Target, a gamma-butyrobetaine hydroxylase-like domain-containing protein from Ferrovibrio sp. (possibly one domain of it): MLLAMAAAAVQPDFSGADAPDEIILGDDGRRLELRFPDDAGLAVDADTLRAACRCAWCTKAKVEGAFPGGFSGLRITQIRPIGTYAVNLHFSDGHDRGVFPWSYLRQIAAPGG

Starting antibody Fv: VH: QVQLVQSGAEVKKPGSSVKVSCKASGGTSSSHEFSWVRQAPGQGLEWMGWILSGLDTVNYAQKFQGRVIITADESSNTAYMELNSLKSEDTAVYYCAKDSVESPGVIIIPLFMPFSIWGQGTMVTVSS VL: DIVLTQTPLSLPVSLGDQASISCRSSQSLLHSNGSTYLHWYLQKPGQSPKLLIYKVSNRASGVPDRFSGSGSGTDFTLKISRVEAEDLGVYFCSQAYSWEEITFGAGTKLELK

In silico complex, binder last:
């Protein structure tokens, strides 16, 4: 039960692998925007993306209580494709292992509601 | 509107390298995505890779991985394509190309880009 | 790699003829976001390629309405309702289904009989 609850908390819904038409990197790399074919747009700050990273290193740090409490002033420094379903994002703190599926980016950017 | 101007024709020996330049001018963006596409005489078009000049991001076509180096100088809005270990089958016109989308102050990455703007092409001849 | 097969490879015409050029993909180009990233270019003799049609059916700026594109999935068509002398050259289809690998058809030469 505890392991299943931890897995659910770490593994958000990846349904709907909708790629955007464009990625827009604004605010000097601090803001990522996704623009979709139907003119729908989503935006999320680099700090939020960094905090949401699910790579093995970040997952381990979160489980061990060693993950930073927050991030401030980060910039996205590289955007690399992963097939048709995700991007690898590199951050100005040197973190380069995060893979973000389009469905996860949409989940991160969704209004809290 | 953005124009792409390429360096002049080159004649090279097998085993050598060539470096072709592509300068973007006339636009409002300080950052550009550049693709390189080649065309052997009487043949079709072959995509080689792209670079985002405002980011440290490059991607190569599988066929050219390990032989091509694509770089950019953001301050001069110039991209470069270097092809190493030249063979006679590398004789081709080399084009740079990009999407026409511009937005001052941001970097736009058209993930599935058409090539709406093309350079004039650079003929590279490889012969002994 | 996604292979694009164009037919015919050579299309002799008289001025004023209707012309039709086919492009067939080795796999569906319908992306999960509902868009189809199939583009058409014209290369006139001695010139660089020029974008005609993007995303199947959208004419690029300045392209006359005698050019039209259609199709879905694996089968696409470029039509010229009334061929003019400035339309002669080689037509290429191109796919950008994956940001990682862009491919072109072999070309169709539109030429006078």

Binder residues carry H: or L: for the heavy or light chain, target residues have no prefix, and numbering is sequential along each chain. Every structure and binding effect here comes from computer prediction, not measurement.

The site includes two strands, Asp21 to Gly26 and Thr77 to Ile82, neighboring loops, and Trp102 on a helix. CDR-H3 pairs with the first strand, backbone to backbone. CDR-H2 and CDR-L3 cover the second strand and the loop beyond it, while CDR-L1 and CDR-L2 face the stretch from Ala17 to Asp21.

## Mutant 1

What happens with H:Leu55Phe and L:Asn33Phe? H:Leu55 rests against Leu25, Thr77 and Ile79. L:Asn33 touches Ala19 and hydrogen-bonds to its backbone.

Predicted binding is weaker, and the start remains the working design. No reliable pose emerges. Phenylalanine cannot make the asparagine's side-chain hydrogen bond, but either ring could be responsible.

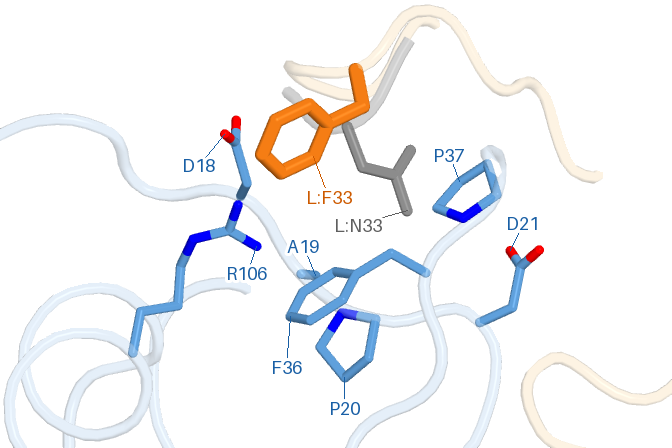
L:Asn33Phe overlaid on the working design's pose near Ala19 and Pro37, with the old side chain gray, the new one orange and target residues blue. Here and below, any dashes link polar atoms that lie close in one sampled model; a bond that most other predictions lack is treated as absent in the text.

## Mutant 2

How do H:Leu111Arg and L:Glu100Asp fare? H:Leu111 nestles among Pro20, Ile23 and Trp102, its backbone bonded to Asp21. L:Glu100 touches Pro81 and hydrogen-bonds to the Gly83 backbone.

The pair underperforms in silico, with no dependable placement. Arginine brings charge to a hydrophobic patch, and the shorter aspartate may not reach Gly83.

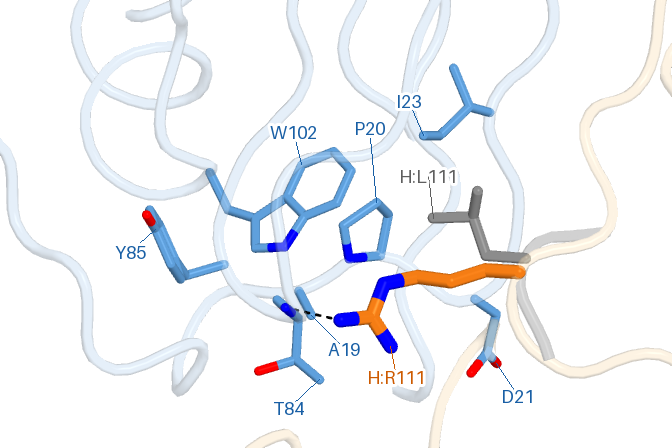
H:Leu111Arg near Pro20, Ile23 and Trp102.

## Mutant 3

What about H:Leu111Ile, on that same patch, with L:Ser32Arg? L:Ser32 hydrogen-bonds to the Ala17 backbone.

Predicted binding is about unchanged, so neither mutation is kept. H:Ile111 reproduces the leucine's contacts, as suits an aliphatic residue of equal size. L:Arg32 only grazes Ser15 through Asp18, and L:Asn33 stops packing against Ala19, apparently at little net cost.

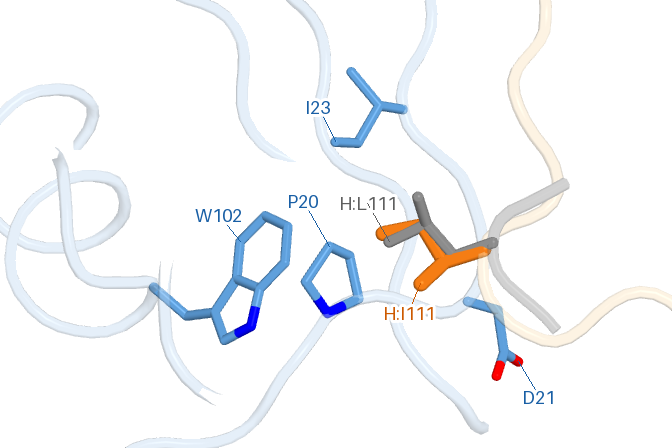
H:Leu111Ile among Pro20, Asp21, Ile23 and Trp102.

## Mutant 4

What follows from H:Asp56Arg and H:Ile109Asp? H:Asp56 lies against Gln78, bonding to it through side chain and backbone. H:Ile109 touches Ile23 and pairs with its backbone.

The calculation strongly disfavors this mutant and finds no trustworthy pose. Aspartate is a poor strand former and a poor neighbor for Ile23, while arginine may disturb the Gln78 bonds.

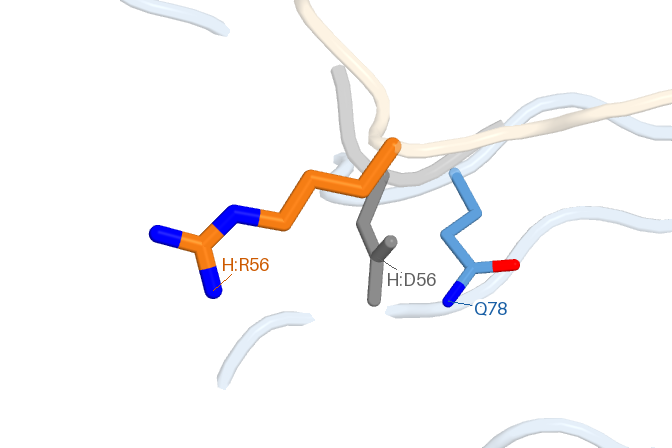
H:Asp56Arg beside Gln78, overlaid on the working design's pose.

## Mutant 5

How does H:Asp56Gln do with H:Leu111Lys? The original residues contact Gln78 and the Trp102 patch, respectively.

Predicted binding is much weaker, and the pose is uncertain. A charge on the hydrophobic patch is again a plausible cause, although both mutants lacking H:Asp56 fare very poorly, so its loss may also matter.

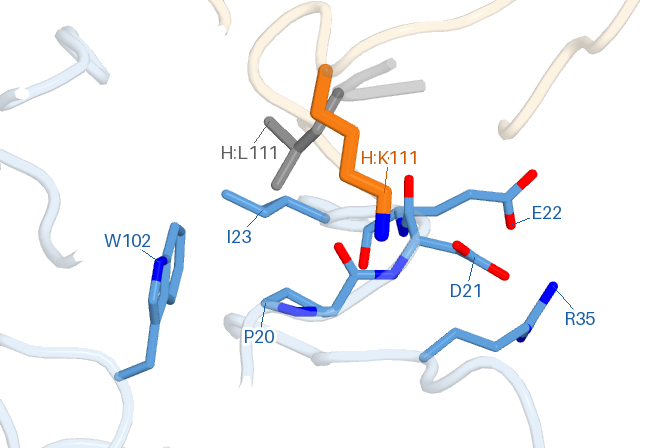
H:Leu111Lys near Pro20, Ile23 and Trp102, overlaid on the working design's pose.

## Mutant 6

What if H:Ile107Ala accompanies L:Asn33Phe? H:Ile107 pairs with the Leu25 backbone, and L:Asn33 bonds to Ala19.

This mutant is disfavored by the calculation, without a convincing pose. Alanine retains the backbone groups but supports a strand less well than isoleucine. L:Asn33Phe, shared with mutant 1, is also a suspect.

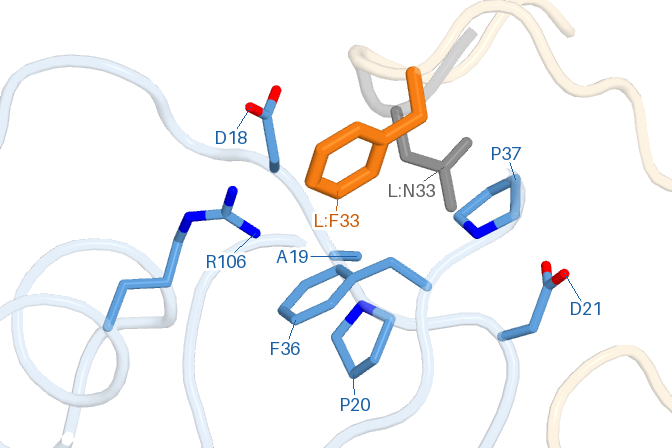
L:Asn33Phe near Ala19 and Pro37, overlaid on the working design's pose.

## Mutant 7

What do H:Leu111His and L:Glu100Lys bring? The leucine covers Pro20, Ile23 and Trp102, and the glutamate meets Pro81 and Gly83.

They underperform in silico, leaving the placement unresolved. A polar ring may suit the patch badly, and lysine cannot accept a hydrogen bond as glutamate can.

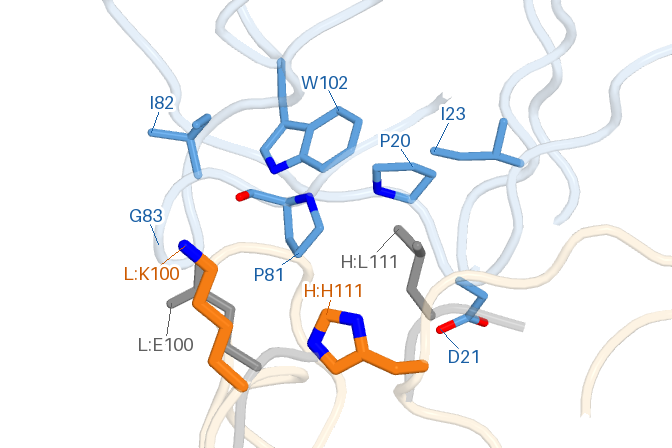
H:Leu111His and L:Glu100Lys near Trp102 and Gly83, overlaid on the working design's pose.

## Mutant 8

How does H:Leu55Phe behave alongside H:Val101Leu? H:Leu55 touches Leu25, Thr77 and Ile79, while H:Val101 just brushes Glu22.

The calculation rates the pair level with the working design, which stays. H:Phe55 trades Ile79 for Gln78, and H:Leu101 remains peripheral. L:Ser35 gains a hydrogen bond to Asp21, but H:Trp50 leaves Pro81 and H:Asp56 loses part of its hold on Gln78. The ring seems tolerable, which points toward L:Asn33Phe as the problem in mutant 1.

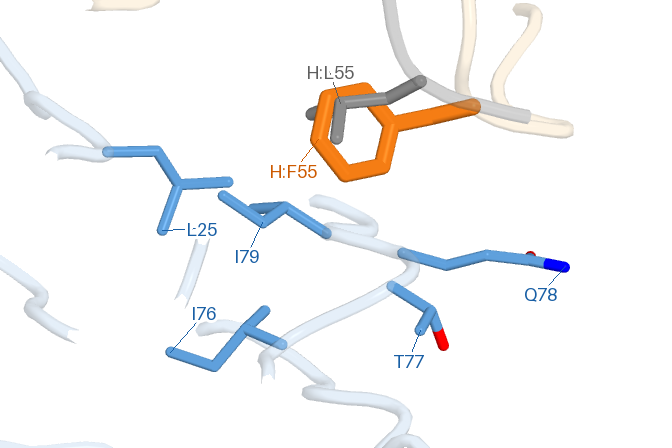
H:Leu55Phe beside Leu25, Thr77, Gln78 and Ile79.

## Mutant 9

What comes of H:Ile107Val and H:Leu111Tyr? Both original residues pair with target backbone, at Leu25 and Asp21, and the leucine also covers the Trp102 patch.

Predicted binding weakens, and no pose is credible. Valine is a conservative, strand-friendly replacement, so the bulky tyrosine is the likelier cause.

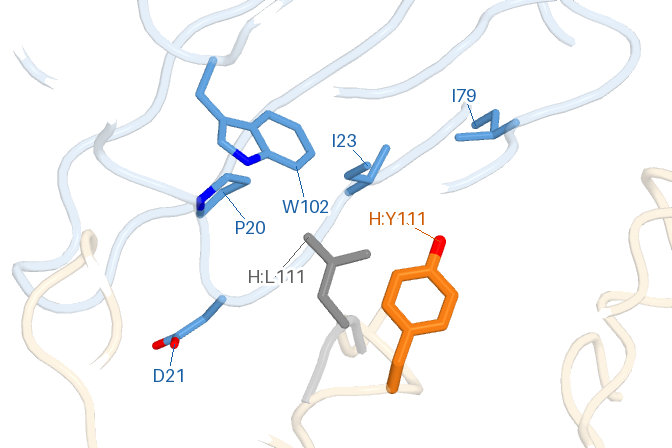
H:Leu111Tyr near Pro20, Ile23 and Trp102, overlaid on the working design's pose.

## Mutant 10

What is the effect of H:Ile108Leu with L:Ser35Arg? H:Ile108 lies across Glu22 and Ile24. L:Ser35 is only lightly in touch with Asp21 and Pro37.

The mutant performs about equally in silico and is set aside. H:Leu108 keeps both contacts. L:Arg35 leans on Pro37 and hydrogen-bonds to its backbone, but these additions bring no evident net benefit.

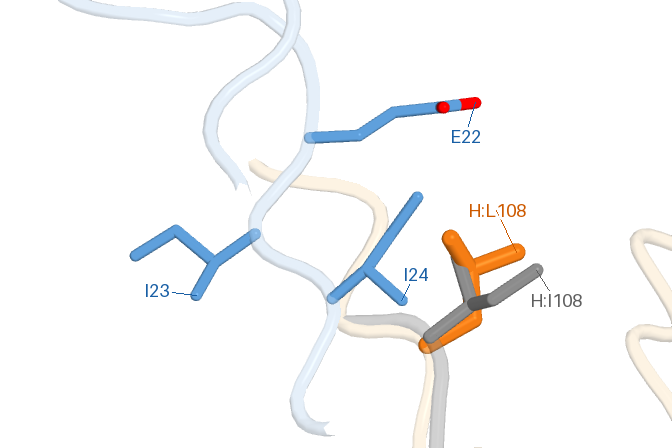
H:Ile108Leu beside Glu22, Ile23 and Ile24.

## Mutant 11

How do the neighbors H:Ile109Asp and H:Pro110Arg fare? H:Ile109 pairs with and touches Ile23, while H:Pro110 skims Asp21 and Glu22.

The calculation disfavors them and cannot place the antibody reliably. Arginine might complement those acids, but removing proline may loosen the loop, and aspartate again replaces a hydrophobic strand residue.

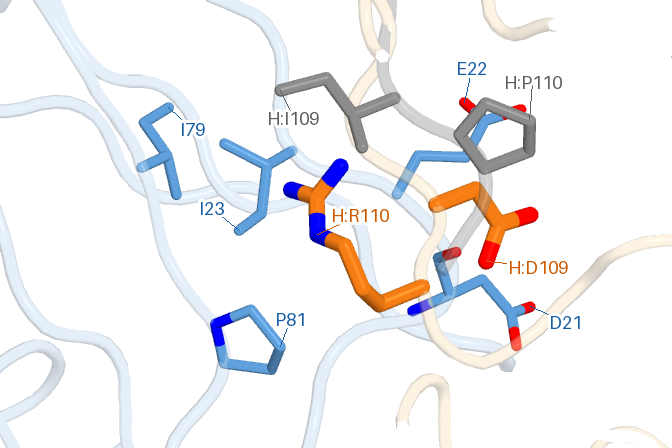
H:Ile109Asp and H:Pro110Arg near Asp21, Glu22 and Ile23, overlaid on the working design's pose.

## Mutant 12

What happens with L:Ser32Gly and L:Tyr37Arg? The serine hydrogen-bonds to the Ala17 backbone, and the tyrosine to Asp21.

Predicted binding is much stronger, and this becomes the working design. L:Arg37 forms a salt bridge with Asp21 and bonds to the Pro20 backbone. L:Gly32 and L:Asn33 pair with the backbones of Ser15 and Gly16, and L:Ser35 bonds to Asp21. Arginine probably complements the acid while glycine lets the loop settle, though their contributions cannot be separated.

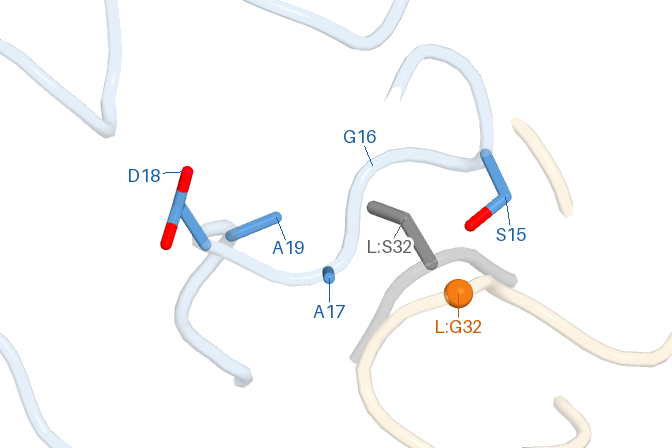
L:Ser32Gly beside Ser15 through Ala19.

## Mutant 13

How does this design respond to H:Leu111Phe and L:Lys55Leu? H:Leu111 now touches Asp21 as well as the Trp102 patch, and L:Lys55 forms a salt bridge with Asp21.

The mutant underperforms badly in silico, has no reliable pose, and is dropped. Leucine cannot form the salt bridge, and phenylalanine may fit position 111 poorly, like the earlier rings.

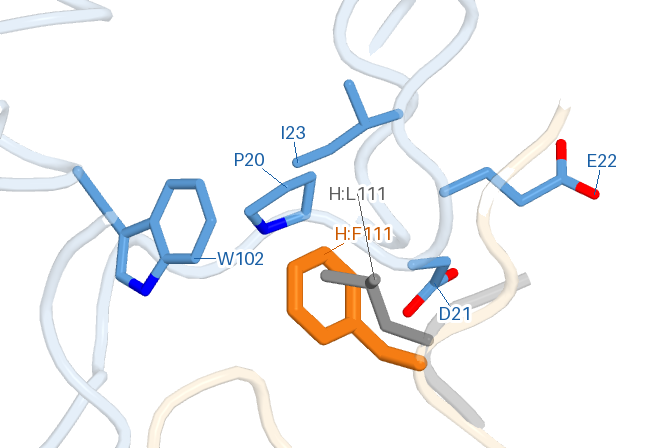
H:Leu111Phe near Pro20, Asp21, Ile23 and Trp102.

## Mutant 14

What about H:Ile108Thr and H:Phe112His? In the working design, the isoleucine contacts Ile24 and the phenylalanine Asp21.

The calculation favors this mutant, and both mutations are carried forward. H:Thr108 touches Glu22, and H:His112 stays against Asp21. L:His31 now touches and hydrogen-bonds to Asp18, while H:Leu111 shifts its side contact from Asp21 to Glu22. H:Ile107 no longer packs against Leu25, and the bond from L:Asn33 to Gly16 disappears. Polar side chains plausibly suit this acidic edge, with threonine preserving the branching that favors strands.

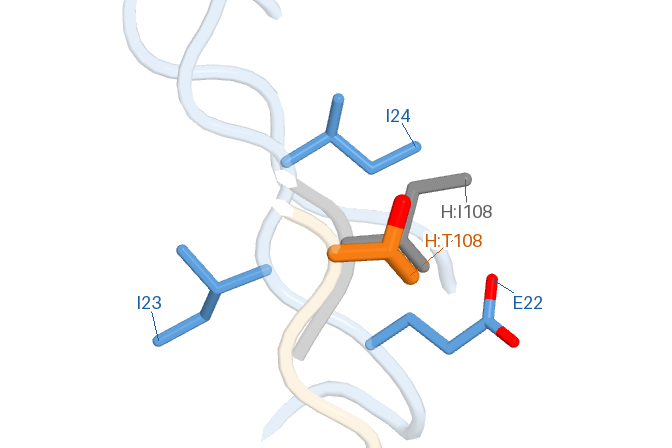
H:Ile108Thr beside Glu22, Ile23 and Ile24.

## Mutant 15

What results from H:Ile109Leu and L:Arg37Tyr? H:Ile109 pairs with Ile23 and touches both it and Ile79. L:Arg37 makes its Asp21 salt bridge and bonds to the backbones of Ala19 and Pro20.

Predicted binding is far weaker, so the working design stays. H:Leu109 keeps the isoleucine's contacts, but L:Tyr37 offers only a hydrogen bond to Asp21. H:Leu111 loses its backbone bond to Asp21, and contacts with Gly26 and Arg80 vanish, although new ones appear at Gly16 and Asp21. Losing the arginine is the likelier cause, in keeping with mutant 12.

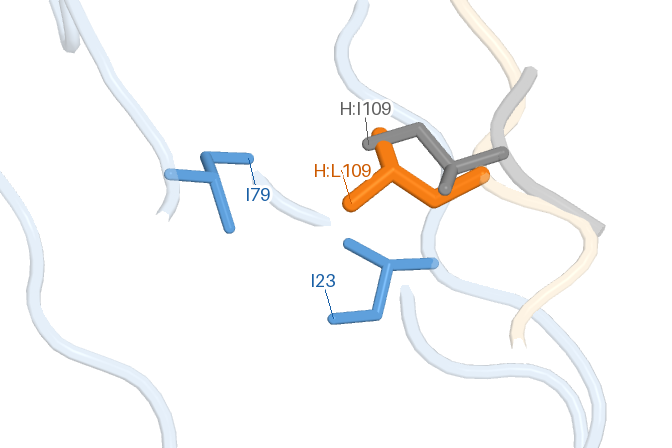
H:Ile109Leu beside Ile23 and Ile79.

## The resulting design

Mutant 14 is the best overall, carrying L:Ser32Gly, L:Tyr37Arg, H:Ile108Thr and H:Phe112His. Its predicted binding is much stronger than the start's, and its modelled interface is moderately confident.

Final sequence: VH: QVQLVQSGAEVKKPGSSVKVSCKASGGTSSSHEFSWVRQAPGQGLEWMGWILSGLDTVNYAQKFQGRVIITADESSNTAYMELNSLKSEDTAVYYCAKDSVESPGVITIPLHMPFSIWGQGTMVTVSS VL: DIVLTQTPLSLPVSLGDQASISCRSSQSLLHGNGSTRLHWYLQKPGQSPKLLIYKVSNRASGVPDRFSGSGSGTDFTLKISRVEAEDLGVYFCSQAYSWEEITFGAGTKLELK

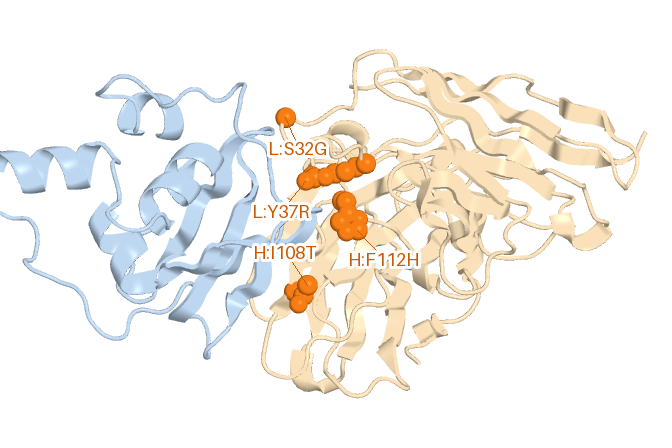
The final complex, with the target pale blue, the binder pale orange and side chains that differ from the start as orange spheres.

## What this target wants

The predictions favor a CDR-H3 strand paired with Asp21, Ile23 and Leu25 through H:111, H:109 and H:107. They prefer leucine or isoleucine at H:111, against Pro20, Ile23 and Trp102, and a hydrophobic residue at H:109. H:Leu55, H:Trp50 and CDR-L3 supply further packing from Thr77 to Thr84.

Around Asp18, Asp21 and Glu22, they favor positive and polar partners: L:Arg37 and L:Lys55 for salt bridges, H:Thr108 and H:His112 alongside, and a flexible L:Gly32. Arginine at L:32 or L:35 shows no net gain, so placement seems to matter as much as charge. H:Asp99 remains near Glu22, a possible repulsion left untested.

The calculations disfavor mutants with charged or aromatic residues at H:111, aspartate at H:109, phenylalanine at L:33, or a lost salt bridge to Asp21, as well as those replacing H:Asp56 or L:Glu100. Since all mutations came in pairs, each single-position preference remains an inference.